The starting design is a 126-residue nanobody that sits across helices and strands of its target, a DUF4286 domain-containing protein from the Bacteroidota/Chlorobiota group.

Target sequence: MVLYNVTVGIDIDVEEEWLNWMREHHIPAVMNTGMFIEHKIFKVLSQEEEQSVSYSIQYFAENIDKVVEYLNSYAPPLVEAHRARYKDRHVAFRTLLEEVQ

Starting nanobody: EVQLVESGGGVVQPGGSLRLSCAASGFTLSSYFMYWYRQAAGIERELIASITPDGYTYFVDSVKGRFTISRDNSENTMYLQMNSLRAEDTGLYYCARPPLPGIVFPRGDGTDQAYWGQGTLVTVSS

Predicted starting complex, target first:
Amino acid sequence: MVLYNVTVGIDIDVEEEWLNWMREHHIPAVMNTGMFIEHKIFKVLSQEEEQSVSYSIQYFAENIDKVVEYLNSYAPPLVEAHRARYKDRHVAFRTLLEEVQ
Amino acid sequence: EVQLVESGGGVVQPGGSLRLSCAASGFTLSSYFMYWYRQAAGIERELIASITPDGYTYFVDSVKGRFTISRDNSENTMYLQMNSLRAEDTGLYYCARPPLPGIVFPRGDGTDQAYWGQGTLVTVSS
């Protein structure tokens, strides 16, 4: 099992709207690529900054090949849609994790 | 100090070959998702190839089948073997490292966080 984790810092004044859009539109669009089998979203608890909050959006894939295909073939328009909507209101970075048994 | 040094660029005729090197220092290259980019004059840098820590490779369609990527972990160096070169392959070639192990870049985004080398110039001319 491979976890594709997207950490998003989002400006607090758009947090609620961003969460609704993520749940109703963006996360479903990512899942509809067929590259991931499950997702979860978490709010980061250890927040020192008062102007932004951070979330972990976790996409679970069967293997690394699925994630590599997603990143290079499917991700560009999805990443652009998020960036265009929240320009200058967010930062994002992405990590790949392998499940330890 | 993190450094990436590209080398191996030069002038070559169409159909020729070059092997580029990306020598890394200040970090273990095989712990990172690593990338090759190129930049033609007046155009933004474009992804051409990537390699995962586990050795999985990706190539954009325009170079697939002509380019290969490899590593020598004992030399902490990544390579780009370029075969059947074309005039449109002319440009500056860069290797790139994400800010931390495990970080990945989706195609066309995230690279403002990368460490870059200085680039090595490849000129394909007849």

All structures and binding changes here are computed predictions, not measurements. Numbering runs sequentially along each chain and follows no antibody scheme.

The binder's CDR3 loop lies along a target strand, where G102 and V104 form backbone hydrogen bonds with target L96 and R94, and Q113 bonds to the backbone of target A92. Binder P106, R107 and D109 reach the helical surface. In CDR1, F33 rests on target L96, while T52, Y56 and Y58 of CDR2 face the target stretch from I64 to N72. This design is the current lead until a candidate outranks it, and all mutations are in the binder.

## Y58N

Problem: What does Y58N in CDR2 do to predicted affinity?

Solution: It lowers it. The tyrosine lies against target V68 and N72. Asparagine still touches V68 and hydrogen-bonds to N72, but binder I103 loses contact with target F93. The new bond apparently cannot make up for the ring's broad packing surface.

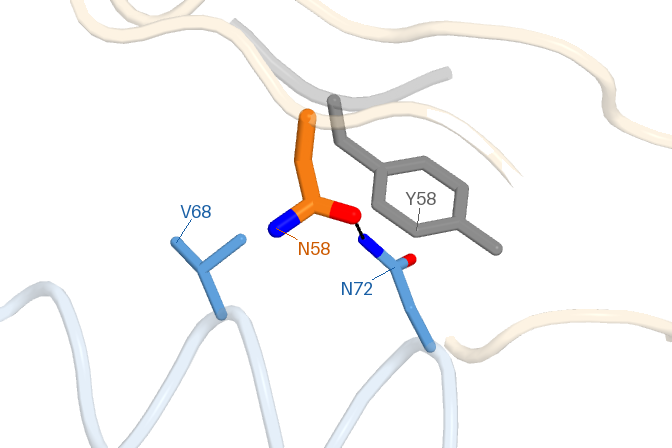
Y58N beside target V68 and N72, with the old side chain gray, the new one orange and target residues blue. The close-ups each come from a single predicted structure, whose polar contacts are dashed; the description keeps to bonds found in a majority of the models.

## Y58R and R107A

Problem: What is the modelled binding outcome of Y58R with R107A?

Solution: A large reduction. Both original residues lean on target N72, and without them the binder has no reliable placement. Neither mutation is tested alone, so the loss belongs to the pair.

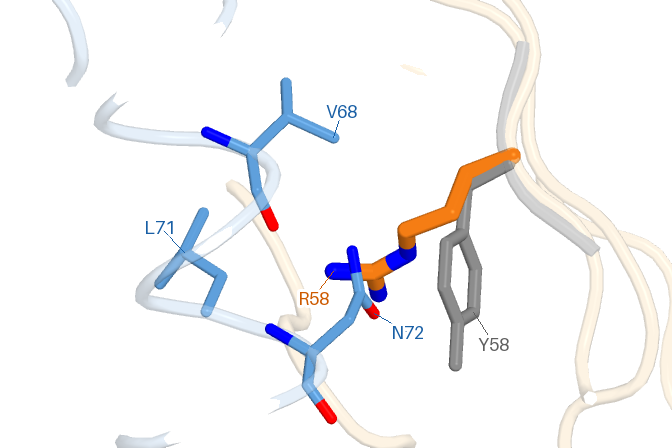
Y58R near target V68, L71 and N72, with the candidate laid onto the earlier design's pose.

## P106E

Problem: Is the P106E candidate expected to bind worse?

Solution: Yes, far worse. This CDR3 proline nestles against target V79 and R94, and glutamate leaves the binding position uncertain. A charge probably suits the nonpolar valine poorly, even with an arginine nearby, and the loop also loses proline's stiffness.

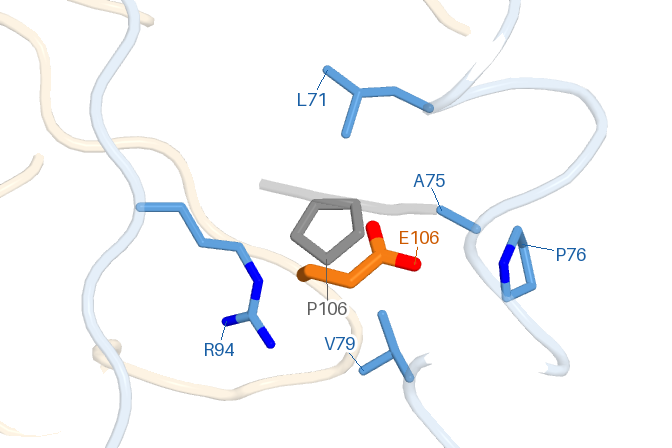
P106E among target L71, A75, P76, V79 and R94.

## R107Y

Problem: Is the binder predicted to be weaker after R107Y than the current lead is?

Solution: Yes, much weaker. The arginine touches target N72 while its backbone bonds to that of target L71. No dependable complex emerges with tyrosine, perhaps because a rigid ring fits less easily here than a flexible chain.

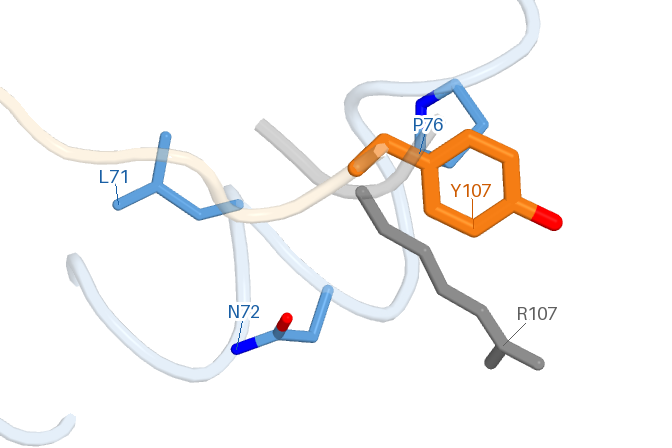
R107Y overlaid on the earlier design's pose, beside target L71, N72 and P76.

## R107P

Problem: Relative to the current lead, would R107P be expected to raise or lower binding?

Solution: Lower it, most likely. Proline rests on target P76, giving up the N72 contact and the backbone bond to target L71, consistent with its lack of an amide hydrogen. Binder D109 gains a salt bridge to target R94, but that appears too little to compensate.

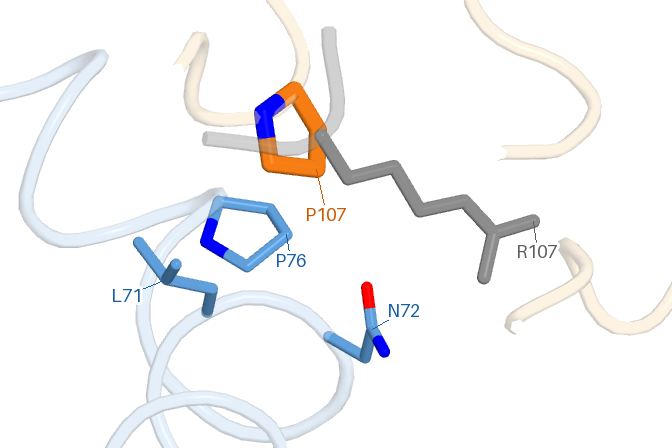
R107P with target L71, N72 and P76.

## Y58L

Problem: How does Y58L affect computed affinity?

Solution: It lowers it sharply. Tyrosine's packing on target V68 and N72 gives way to an unsettled complex. Leucine has neither a ring nor a polar tip and fares worse than asparagine, suggesting that hydrophobicity alone is insufficient here.

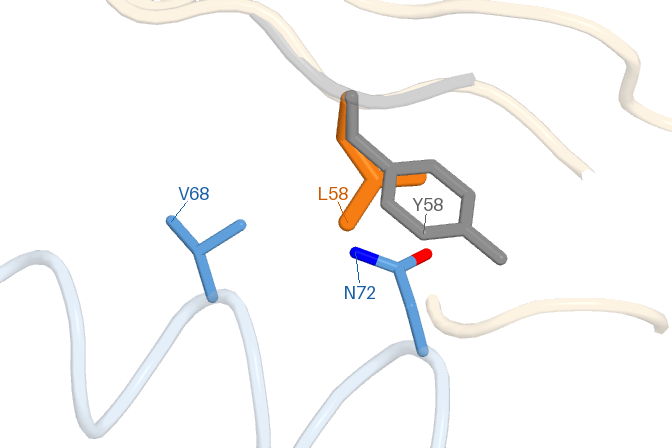
Y58L placed on the earlier design's pose, next to target V68 and N72.

## Q113L

Problem: What binding outcome is predicted for Q113L in CDR3?

Solution: A steep reduction. Glutamine hydrogen-bonds to the backbone of target A92, which a leucine side chain cannot do. The candidate cannot be placed with confidence, so that bond may help anchor the loop.

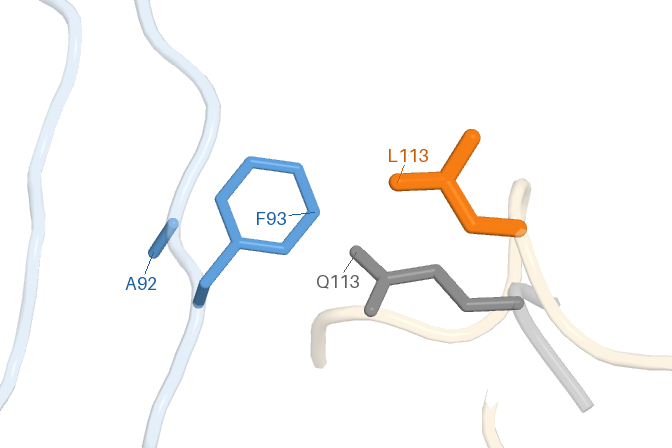
Q113L beside target A92 and F93.

## Y58S

Problem: Is the Y58S candidate going to bind worse in the model?

Solution: Yes, worse. Serine hydrogen-bonds to target N72 but no longer covers V68. CDR3 gains contacts, including a salt bridge from D109 to target R94, yet the missing ring seems to matter more.

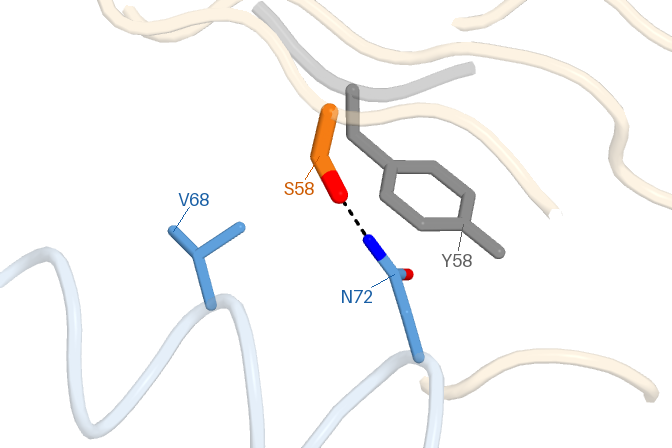
Y58S with target V68 and N72.

## V104I

Problem: Does V104I in CDR3 make a poorer predicted binder than the current lead?

Solution: Yes, far poorer. Valine fits among target Y4, L71, R94 and L96 while bonding to the backbone of R94. Isoleucine adds just one carbon, yet no convincing arrangement results, which suggests a pocket with little spare room.

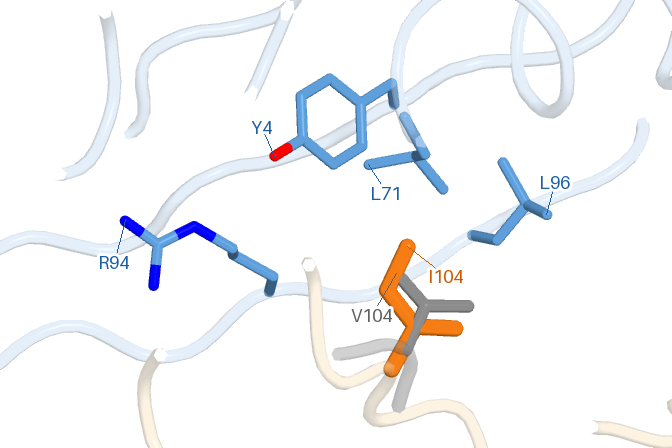
V104I among target Y4, L71, R94 and L96.

## R107P and Q113M

Problem: Would R107P with Q113M be expected to raise or lower binding against the current lead?

Solution: Lower it, by a wide margin. The original residues bond to the backbones of target L71 and A92, and this candidate has no trustworthy binding position. R107P alone costs less, so Q113M probably adds to the damage by removing glutamine's amide.

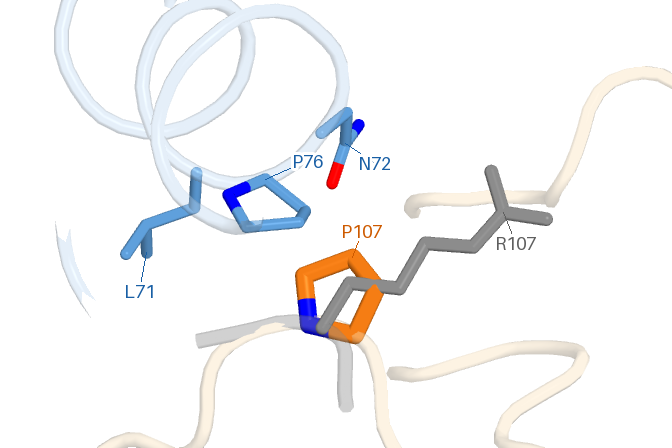
R107P from the paired mutations, near target L71, N72 and P76.

## Y58T and G102I

Problem: What do Y58T and G102I together do to predicted affinity?

Solution: They lower it greatly. In the current lead, Y58 covers target V68 and N72, and G102 pairs with the backbone of target L96. The candidate's placement is unresolved. Losing the ring, crowding the strand with a branched side chain, or both could be responsible.

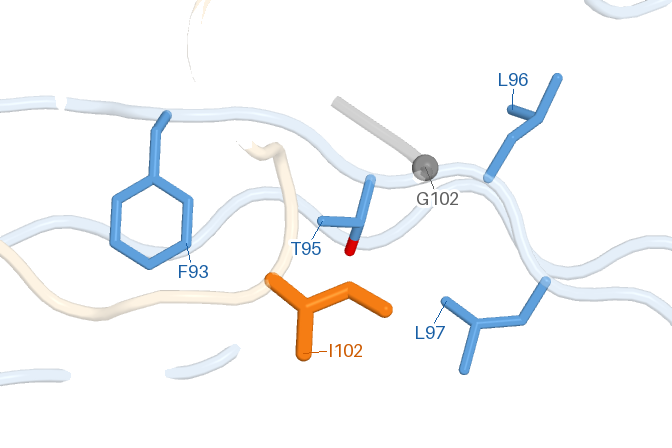
G102I laid onto the earlier design's pose, beside target F93, T95, L96 and L97.

## F33W and G110P

Problem: What is the computed binding outcome of F33W in CDR1 with G110P in CDR3?

Solution: An improvement, and both mutations join the current lead. Phenylalanine touches only target L96, whereas the larger tryptophan also reaches I64 and V68, spanning nonpolar surface from strand to helix. Proline meets target R83, where glycine has no lasting contact, and may stiffen the loop. Binder Y58 also trades its packing on target N72 for a hydrogen bond to D65, and binder Y56 leaves target I64. Either mutation or both could supply the gain.

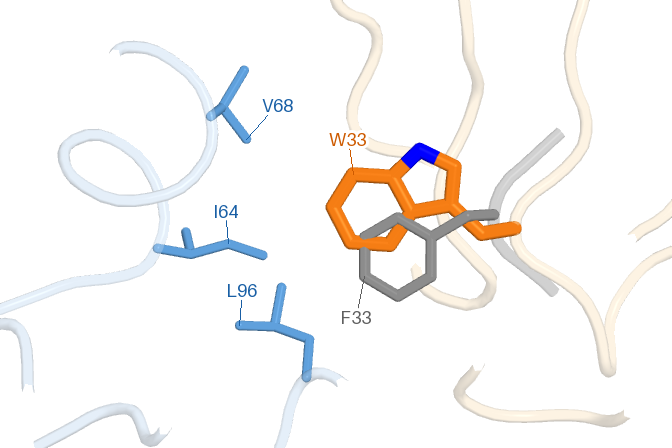
F33W with target I64, V68 and L96.

## Y58L alongside W33 and P110

Problem: Is Y58L predicted to bind worse in this new setting?

Solution: Yes, far worse. Tyrosine now bonds to target D65 as well as resting on V68. Leucine cannot supply that bond, which may be why the complex is again poorly defined.

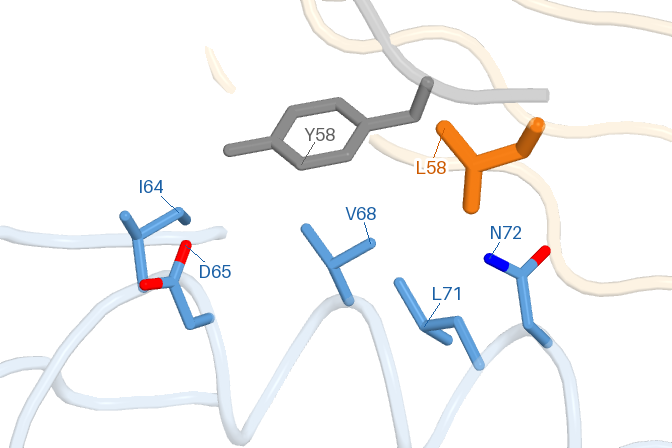
Y58L amid target I64, D65, V68, L71 and N72.

## F59R

Problem: After F59R in CDR2, is modelled binding weaker than the current lead's?

Solution: Yes, much weaker. Phenylalanine only grazes target N72 and arginine makes no consistent contact, so the position's own contacts do not explain the loss. The effect may be indirect, since binder W33, Y58 and V104 lose their links to target I64, D65 and L96, respectively.

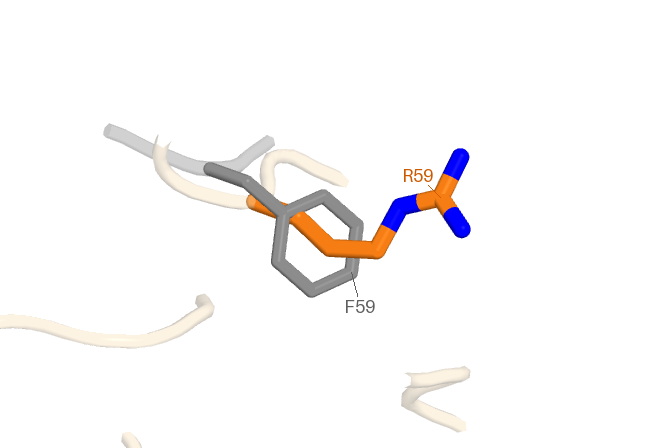
F59R, with no target residue close enough to be drawn.

## I103V

Problem: Compared with the current lead, should I103V in CDR3 raise or lower predicted binding?

Solution: Raise it, most likely, and the mutation is carried forward. Both side chains lie against target F93. With valine, binder L100 also meets F93 and binder V104 contacts target Y4, although binder W33 slips off target I64. The smaller side chain may let the loop settle more snugly on the strand.

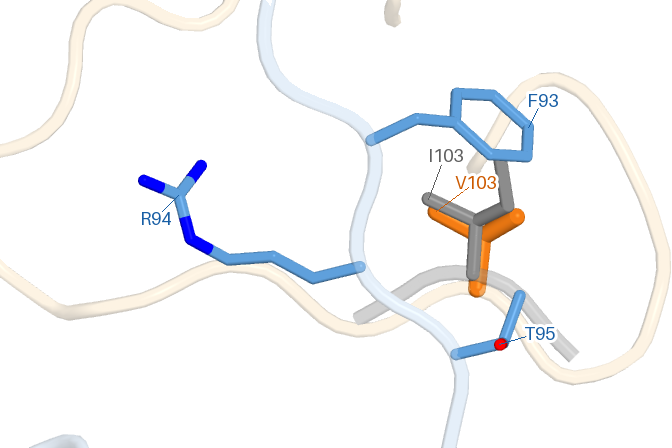
I103V beside target F93, R94 and T95.

## F59L and P99A

Problem: What does pairing F59L with P99A do to computed affinity?

Solution: It lowers it severely. Binder F59 merely brushes target N72, while P99 in CDR3 sits against target F93. With both replaced, no clear binding arrangement remains. Lost packing or altered loop shape is plausible, but the two mutations' effects cannot be separated.

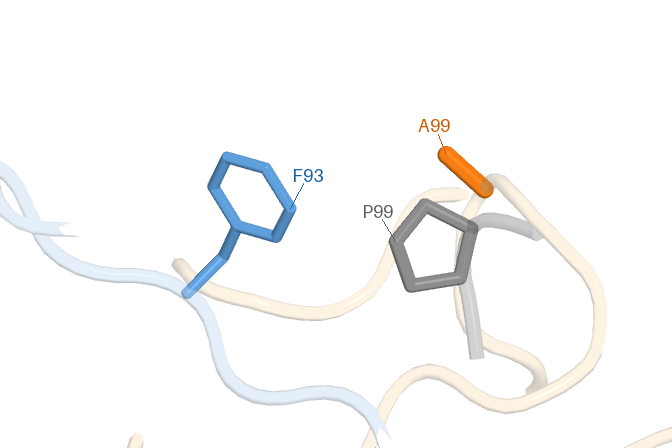
P99A next to target F93.

## Y56K

Problem: What is the expected binding outcome of Y56K in CDR2?

Solution: An improvement, so this candidate becomes the current lead. The tyrosine it replaces no longer has a stable target contact, whereas lysine forms a salt bridge with target D65. A flexible, positively charged side chain seems well suited to this acidic spot on the helix.

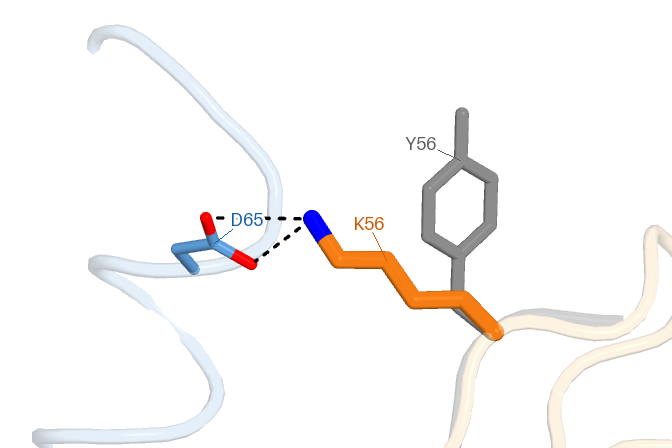
Y56K with target D65.

## Y58L alongside K56 and V103

Problem: With K56 and V103 in place, is a Y58L candidate expected to bind worse?

Solution: Yes, far worse. Leucine touches target V68, L71 and N72 but loses tyrosine's bond to D65. Binder V104 leaves target L71, and binder R107 and Q113 lose their bonds to the target backbone. The extra local packing appears to come at the expense of CDR3's hold.

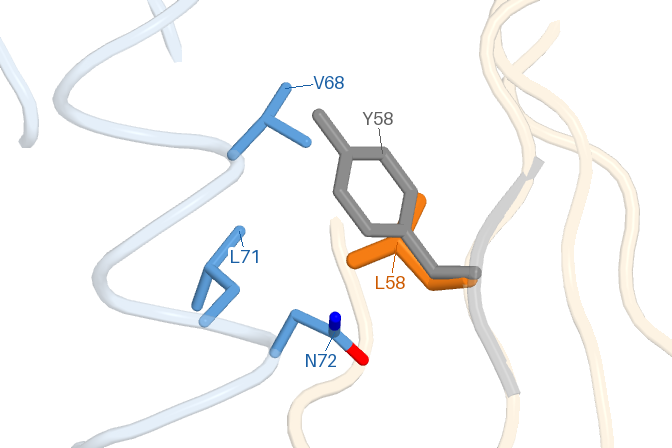
Y58L near target V68, L71 and N72, with the old binder laid onto the new pose.

## The best design

The best design carries F33W, Y56K, I103V and G110P. It is predicted to bind far better than the start, and its interface is modelled with confidence.

Final sequence: EVQLVESGGGVVQPGGSLRLSCAASGFTLSSYWMYWYRQAAGIERELIASITPDGKTYFVDSVKGRFTISRDNSENTMYLQMNSLRAEDTGLYYCARPPLPGVVFPRGDPTDQAYWGQGTLVTVSS

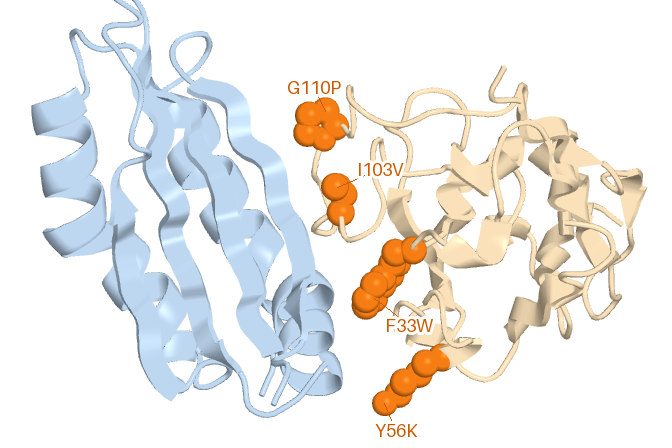
The whole final complex, with the target pale blue, the binder pale orange and side chains that differ from the start as orange spheres.

## What this target wants

The predictions favor a CDR3 fastened to the target's backbone, with binder G102, V104, R107 and Q113 bonding to target L96, R94, L71 and A92, respectively. They prefer compact valines at binder positions 103 and 104, proline at 106 against target V79, arginine at 107 and a hydrogen-bonding glutamine at 113. In the best design, binder D109 also pairs with target R94.

Along the helices, they favor tyrosine at binder position 58, which both covers target V68 and bonds to D65, and a positive charge at 56 facing that same aspartate. A large aromatic at binder position 33 and proline at 110 are favored as a pair.

They argue against replacing binder Y58, especially with leucine, and against enlarging V104, putting an acid at 106, placing proline or tyrosine at 107, or making 113 nonpolar. Binder F59 also appears best kept, even though it hardly meets the target.